# Nanobody variants against a Paracoccus lysozyme inhibitor domain

A methionine lies in the middle of this site, a nonpolar side chain on a sheet rich in glutamine, asparagine and serine. The target is a C-type lysozyme inhibitor domain-containing protein from Paracoccus, possibly a single domain of it, and the binder is a nanobody (VHH). All structures and binding outcomes here are predictions, with no experimental measurement behind them.

Target sequence: MKLHILPAALFPVLLLTACQAPPTSPRPTGQLPFMGSWDCGATTMTFTPDSYQPSVDAQPMTIRSFSTQNRVTTMTLDDGAVIEVQSQNDNQINWMSQSTGDSFVCTRIAG

Starting nanobody: QLQLVESGGGLVQAGGSLRLSCTASGSADIMGWFRQGPGKEREFVAVIFTGNGSAYYVDSVKGRFTISRDNAKNTLYLQMNSLKSEDTAVYYCAAKSRESTSYRYWGKGTRVTVSS

Computed backbone of the complex, before any changes:
């Protein structure tokens, strides 16, 4: 009775591809960290869960969609404009327009 | 007033890399790079918030360009990788304070030409 030692076939296991898709959130129903009113120097901005008011004299705009990645929330507004907000702490945000590069450092207005 | 001087522009082949520098005479709250291609309007490229180093990019350069700052040297950088012919432009350094609605301080620009 012969024992046959079969050579182990070296099949390399496929290397795992690094598949890092940042999470995309559905429209938030809770409060985001940048909700409320903000002194941005040249203007005062107000965020609610579904609207963005770019100045005290402007009509609020509907926020069509949100995407949060690496603490940056990107918002598409009802006119197609895209803005990004990052909270640095409870009282300070960075605001930026992707279309124009307009940018502000904003301080929360105490209620 | 804040003075900005760009350097590092030049001729580079498509797919290549280039690093732009901007030396500032002082600090600003927000700094950025803009560019103007032949026959085009000036457009936003990248912005950095100097307080925490957060950076933002126009979609066409995301993943290829990196803005950074050396606070000790008051120097702003733009590392440009995987360059394409549409990146050909004069690149401008710009700065603003939080009190301003617009970028008030601009360099004279540095020319980048990407050949095929």

Numbering runs sequentially along each chain, without an antibody scheme. At the start, binder F49 and Y56 both rest against that methionine, target M96. Each design is built on the incumbent, the best sequence so far, and compared with it.

## The binder's loops and framework

Design 1 makes the substitution E99F in CDR3, the third binding loop, where the glutamate only grazes target G41 and A42. The calculation strongly disfavors it, and the starting sequence stays. No reliable pose emerges, and the glutamate's faint contacts do not explain so large an effect.

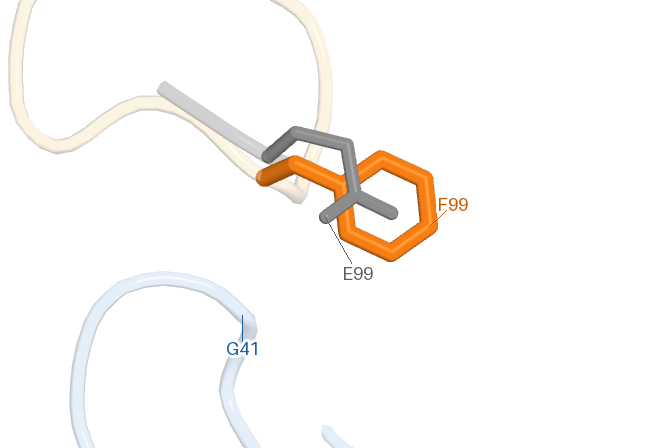
E99F near target G41, with the old side chain in gray, the new one in orange and the target's residues in blue. Throughout, dashed lines are the polar contacts of just the one model drawn; the discussion ignores those that don't recur across predictions.

Design 2 carries V47L, at a framework valine in marginal contact with target G101 and S103. Predicted binding is reduced, so valine stays. The model cannot place this variant with confidence; the longer leucine may fit poorly between the framework and the target.

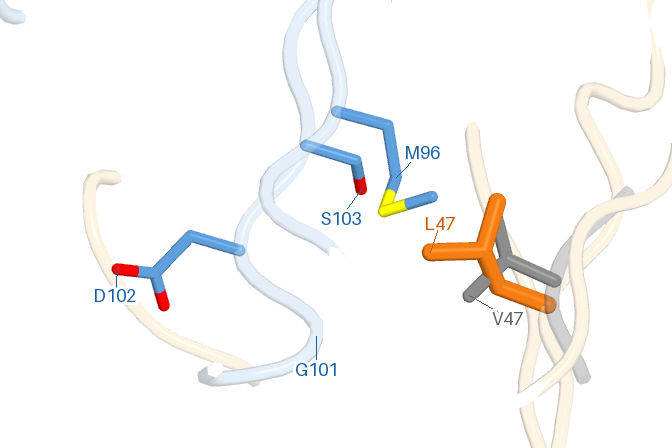
V47L beside target M96, G101, D102 and S103.

Design 3 pairs I30D with Y103E. Binder I30, in CDR1, lies against target S103, F104 and V105, while binder Y103 hydrogen-bonds to the backbone of target G101. By the model, this variant is far less likely to bind, and it is dropped. It has no dependable pose. Acids are probably costly to shield from water along this strand, although the two effects cannot be separated.

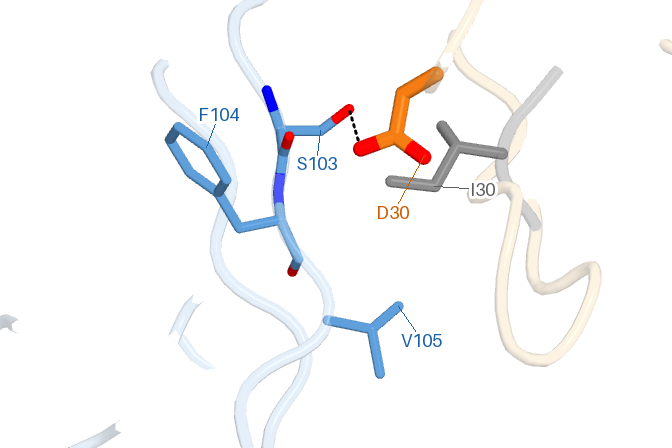
I30D against target S103, F104 and V105.

## The sheet face and the neighboring loop

Design 4 introduces S54W in CDR2, where the serine hydrogen-bonds to target Q86. The modelled interaction gets stronger, and this becomes the incumbent. The tryptophan spreads over target V72, E84, Q86, N94 and M96. Its broad ring likely helps by covering the methionine and the carbon-rich parts of nearby polar side chains, a surface serine is too small to span.

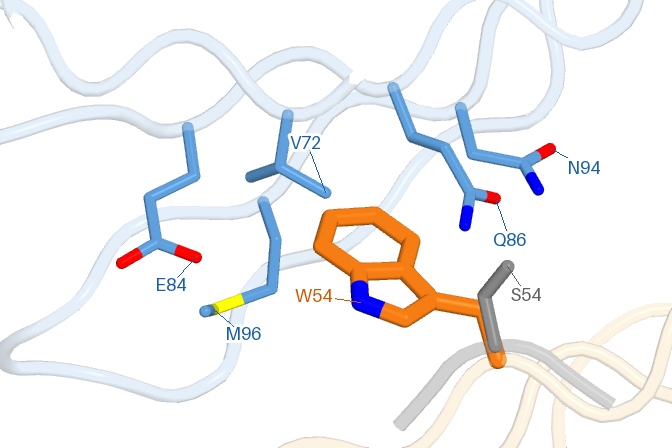
S54W among target V72, E84, Q86, N94 and M96.

Design 5 combines S97T and S100D in CDR3. Binder S97 has no persistent target contact, and binder S100 just brushes target A42 and F104. Predicted binding is improved, and both substitutions are carried forward. Neither new side chain adds a contact, but binder R98 gains a backbone-to-backbone hydrogen bond with target A42. The pair may settle the loop into a more suitable shape, with neither one's share known.

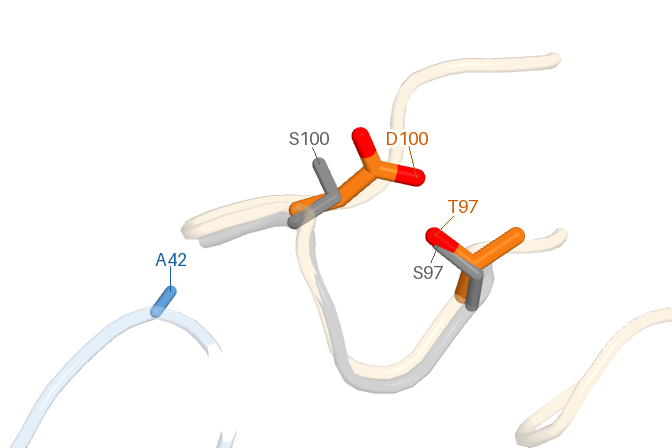
S97T and S100D near target A42.

In design 6, T101D and Y103T replace a threonine resting on target A42 and the tyrosine bonded to the backbone of target G101. The pair is predicted to weaken binding and is set aside. Binder D101 sits against target G41, while binder T103 makes no lasting contact. Binder R104 gains a salt bridge to target D102, but binder R98 loses its bond to target A42 and binder F44 leaves target S99. The new charge pair apparently cannot make up for these losses.

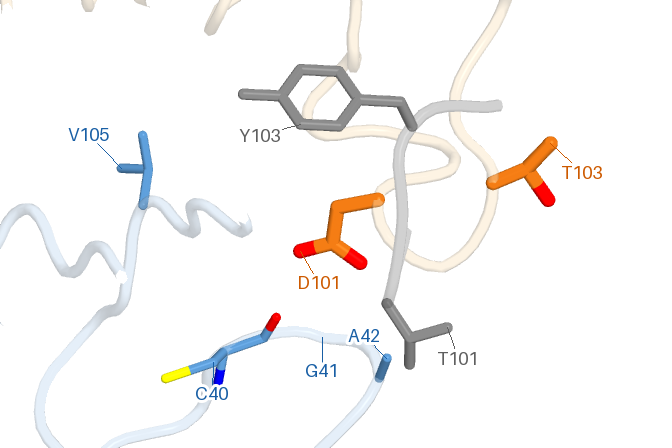
T101D and Y103T with target C40, G41, A42 and V105, the old binder laid onto the new pose.

Design 7 tests E99Y, at the glutamate that skims target G41 and A42. Predicted binding is essentially unchanged, and the incumbent stands. The tyrosine leans on target G41, while binder R98 loses a salt bridge to target D39, so gain and loss may cancel. The contacts do not reveal why tyrosine is tolerated here when phenylalanine was not in the starting sequence.

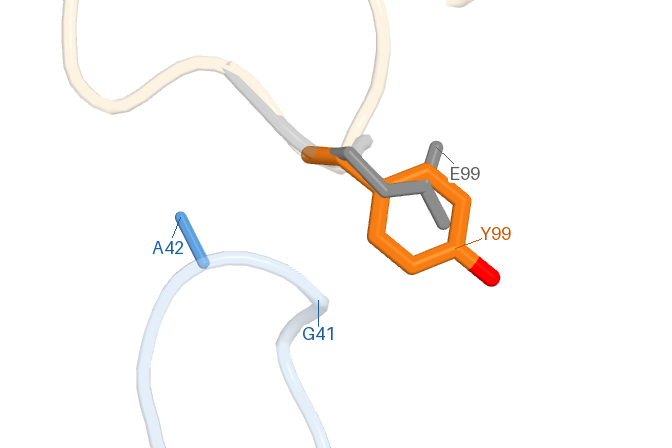
E99Y beside target G41 and A42.

Design 8 places N52Y in CDR2, where the asparagine hydrogen-bonds to target Q86 and Q88 and lies against the latter. The modelled interaction gets much weaker, so asparagine is retained. Tyrosine still touches target Q88 and reaches target Q92 with a hydrogen bond, but the bonds to Q86 and Q88 are gone, and binder F44 parts from target S99. A short amide, able both to donate and to accept hydrogen bonds, probably fits this glutamine cluster better than a long ring.

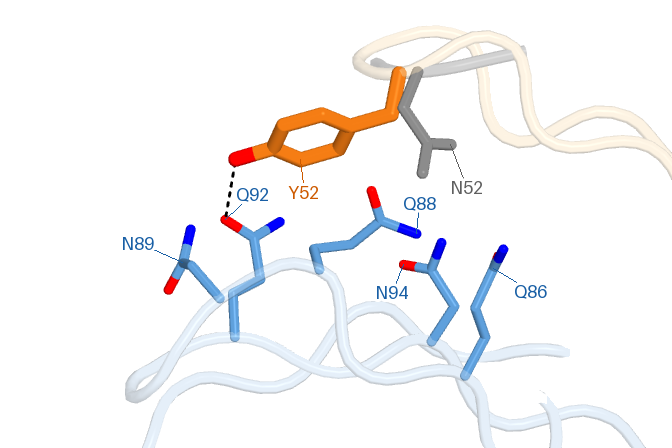
N52Y among target Q86, Q88, Q92 and N94.

Design 9 makes D100W, at an aspartate only lightly touching target A42 and F104. It is disfavored by the calculation and not kept. The tryptophan engages those residues no more closely, although binder R98 now meets target G41. A large ring with little to cover may be a liability, or the aspartate may help shape the loop.

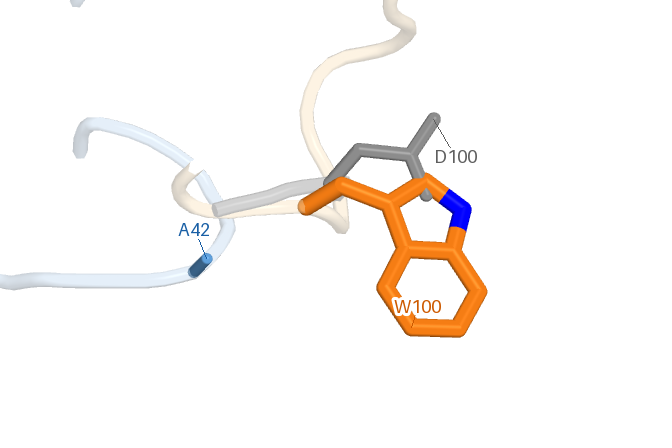
D100W near target A42.

Design 10 carries R98P. The arginine hydrogen-bonds to the backbones of target D39 and V105, forms a salt bridge with D39, and pairs its own backbone with that of target A42. Predicted binding is sharply reduced, and arginine stays. Proline keeps only glancing contact with target C40, G41 and A42. It lacks the reach, the charge and the backbone NH of arginine, which likely accounts for the loss, and it may also distort CDR3.

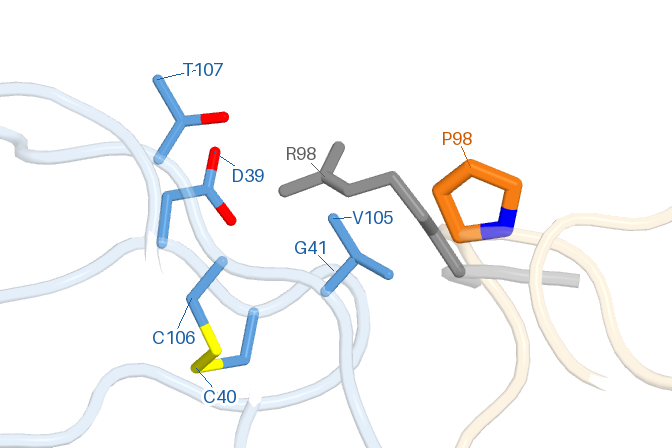
R98P with target D39, C40, G41 and V105 to T107.

## CDR2 over target E84 and Q86

Design 11 applies W54N to the ring covering target V72, E84, Q86, N94 and M96. The model rates it less likely to bind, leaving the incumbent in place. Asparagine hydrogen-bonds to target Q86 and Q88, but the broad packing disappears. Binder N52 and Y56 lose bonds to target Q86 and Q98, respectively, and binder F44 loses touch with target S99. Polar contacts alone seem a poor exchange for the ring.

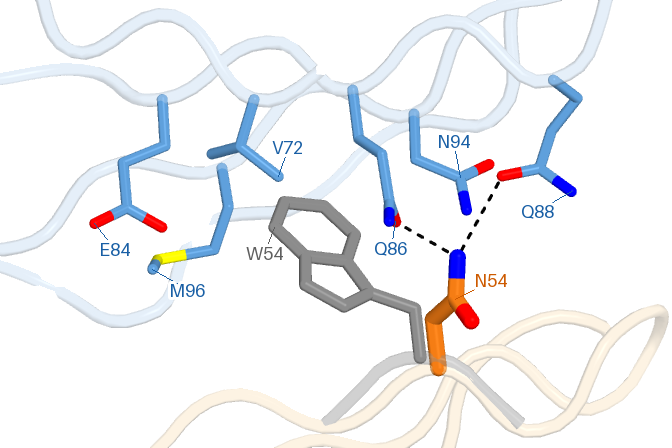
W54N among target V72, E84, Q86, Q88, N94 and M96.

Design 12 introduces Y56R, where the tyrosine lies across target E84, M96 and Q98 and hydrogen-bonds to Q98. The calculation favors it, making it the incumbent. Arginine forms a salt bridge with target E84 while staying against M96, and binder F44 trades target S99 for M96. The likely advantage is that a charged tip answers the acid while the rest of the side chain still covers the methionine.

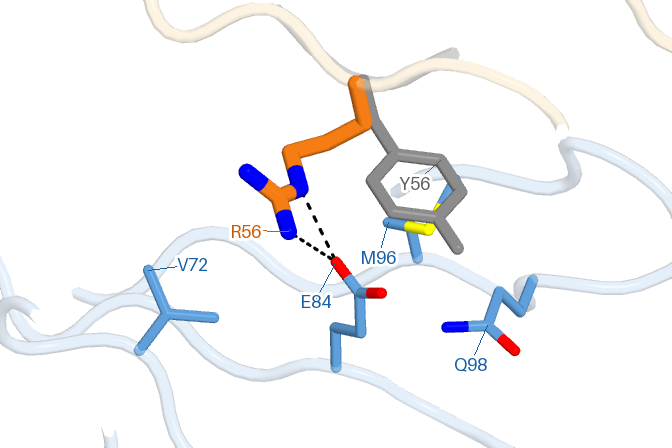
Y56R beside target V72, E84, M96 and Q98.

Design 13 makes R56K, at the arginine that pairs with target E84 and touches target M96. This is predicted to weaken binding, so arginine remains. Lysine keeps both contacts, though binder N52 loses a hydrogen bond to target N94. Positive charge alone appears insufficient. Arginine's flat, wider end may position CDR2 better, but the contacts at this position do not show the difference.

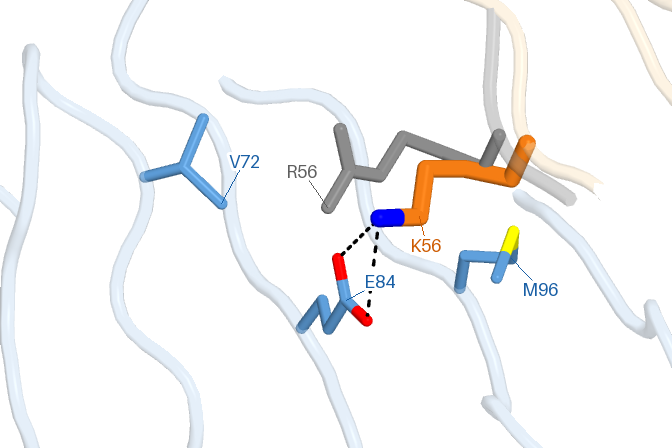
R56K with target V72, E84 and M96.

Design 14 tests W54L, again at the tryptophan spanning target V72, E84, Q86, N94 and M96. The variant is much less likely to bind, by the model, and is discarded. Leucine reaches only target Q86. Binder V47 picks up target M96, while binder R98 loses its backbone bond to target A42. The position seems to need the breadth of the ring, which a smaller hydrophobic group cannot supply.

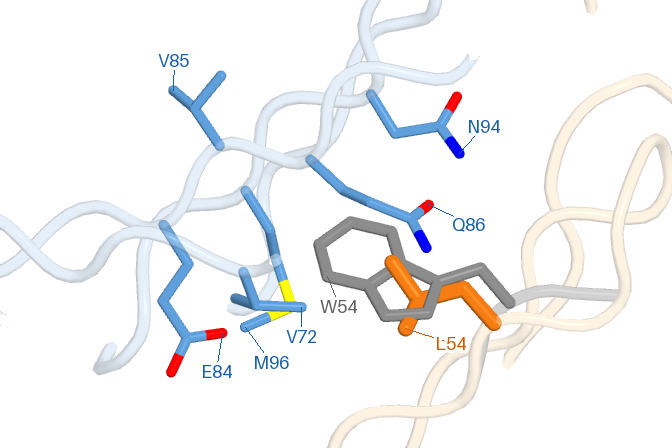
W54L among target V72, E84, Q86, N94 and M96.

## The central strands and the rim

Design 15 joins F49H with T101F. Binder F49 rests on target N94, M96, S103 and V105, and binder T101 on target A42. Together they are predicted to strengthen binding, and both enter the incumbent. The histidine hydrogen-bonds to target N94 and S103 while staying against N94 and V105, and the new phenylalanine touches target L3 as well as A42.

Their neighbors adjust too. Binder V47 meets target M96, binder N52 switches a bond from target Q86 to Q92, and binder W54 bonds to Q86 while leaving target V72. Binder I30 loses target V105. Satisfying polar groups at the center and adding nonpolar contact at the rim could both help, but this design does not separate them.

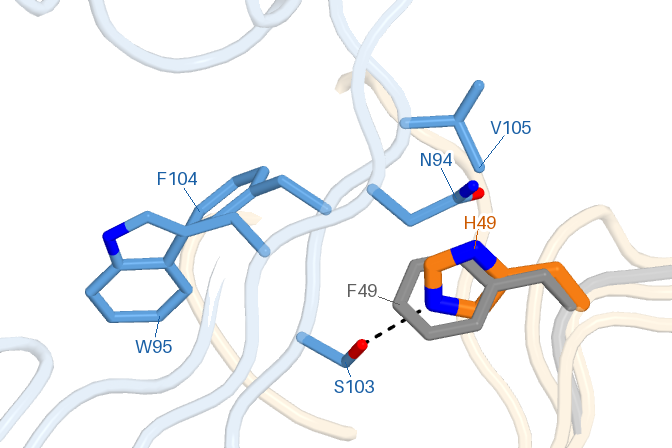
F49H with target N94, W95, S103, F104 and V105, the old binder laid onto the new pose.

Design 16 carries W54S, at a ring that now hydrogen-bonds to target Q86 and lies on target Q86, N94, W95 and M96. Predicted binding falls steeply, and tryptophan is kept. Serine bonds to target Q86 and N94 but supplies none of the packing. Binder N52 loses its bonds to target Q88 and Q92, as does binder R98 to target A42, suggesting that the ring also steadies contacts beyond its own.

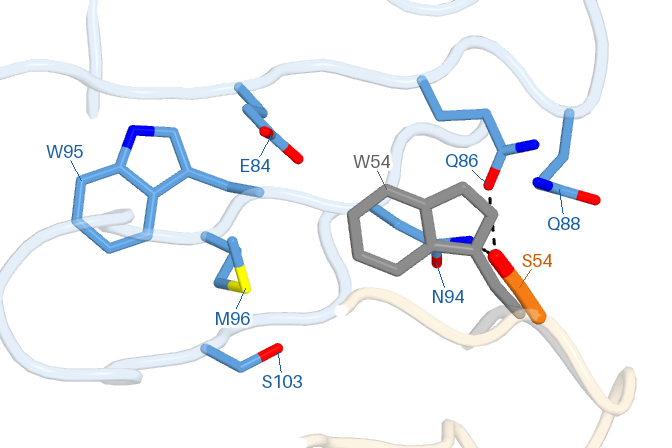
W54S among target Q86, Q88, N94, W95 and M96.

Design 17 makes H49T, where the histidine bonds to target N94 and S103 and sits against N94 and V105. The modelled interaction weakens, so histidine stays. Threonine preserves the packing without the hydrogen bonds. Binder V47 moves from target M96 to G101 and binder W54 regains target V72 and E84, while binder N52 and S102 lose bonds to target Q92 and D102, respectively. Threonine is probably too short to bridge the strands as histidine does.

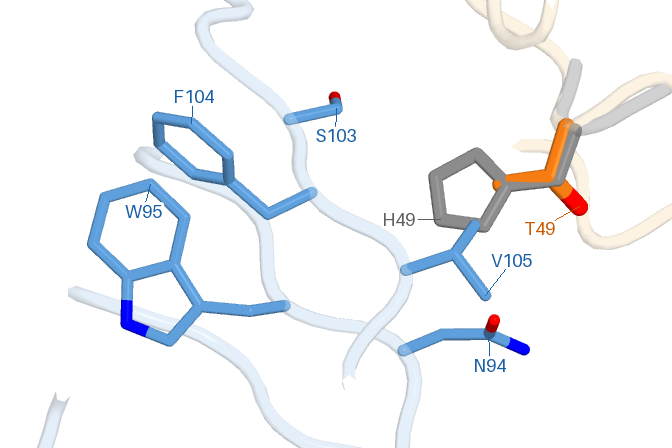
H49T beside target N94, W95, S103, F104 and V105.

Design 18 introduces S102Y, at a CDR3 serine hydrogen-bonded to target D102. The calculation finds little difference, and the incumbent holds. Tyrosine makes only slight contact with that aspartate, and binder Y103 no longer lies against target G101. These particular contacts may contribute little.

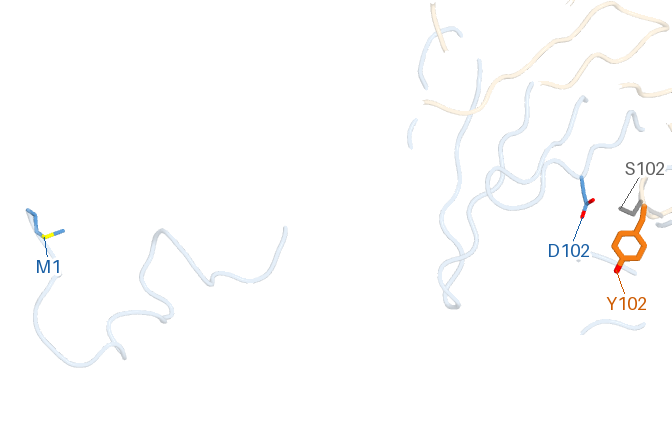
S102Y near target M1 and D102.

## The whole interface

The best design overall is design 15, which carries F49H, S54W, Y56R, S97T, S100D and T101F. Its predicted binding is far better than that of the starting nanobody, and its interface is modelled with confidence.

Final nanobody: QLQLVESGGGLVQAGGSLRLSCTASGSADIMGWFRQGPGKEREFVAVIHTGNGWARYVDSVKGRFTISRDNAKNTLYLQMNSLKSEDTAVYYCAAKTREDFSYRYWGKGTRVTVSS

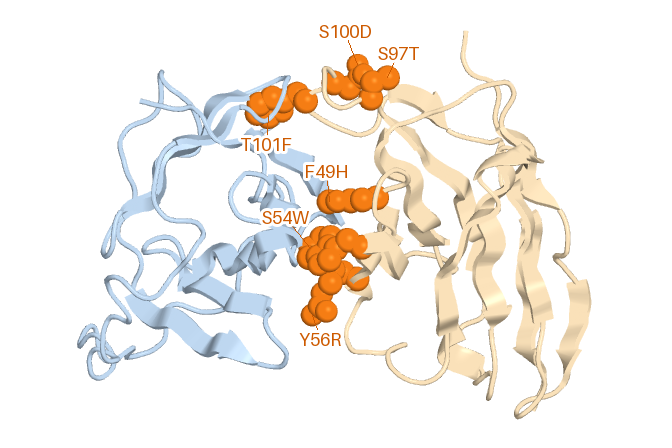
The final complex, with the target in pale blue, the binder in pale orange and the side chains that differ from the start as orange spheres.

On the sheet, the predictions favor covering target M96 while meeting the polar residues around it. That means tryptophan at binder position 54 for broad packing, arginine at 56 to pair with target E84, asparagine at 52 among the target's amides, and histidine at 49 to link target N94 and S103.

In CDR3, they favor arginine at binder position 98, bonded to the backbones of target D39, A42 and V105. Binder T97, D100 and F101 belong to the preferred sequence, though each arrived as part of a pair. Binder I30 and Y103, which lie along target G101 to F104, also appear worth keeping, again on evidence from paired substitutions.

The calculations argue against smaller side chains at binder position 54, tyrosine at 52, proline at 98, phenylalanine at 99 and tryptophan at 100. Even the conservative V47L and R56K reduce predicted binding, which suggests that this target asks for a particular side-chain shape as well as suitable charge or polarity.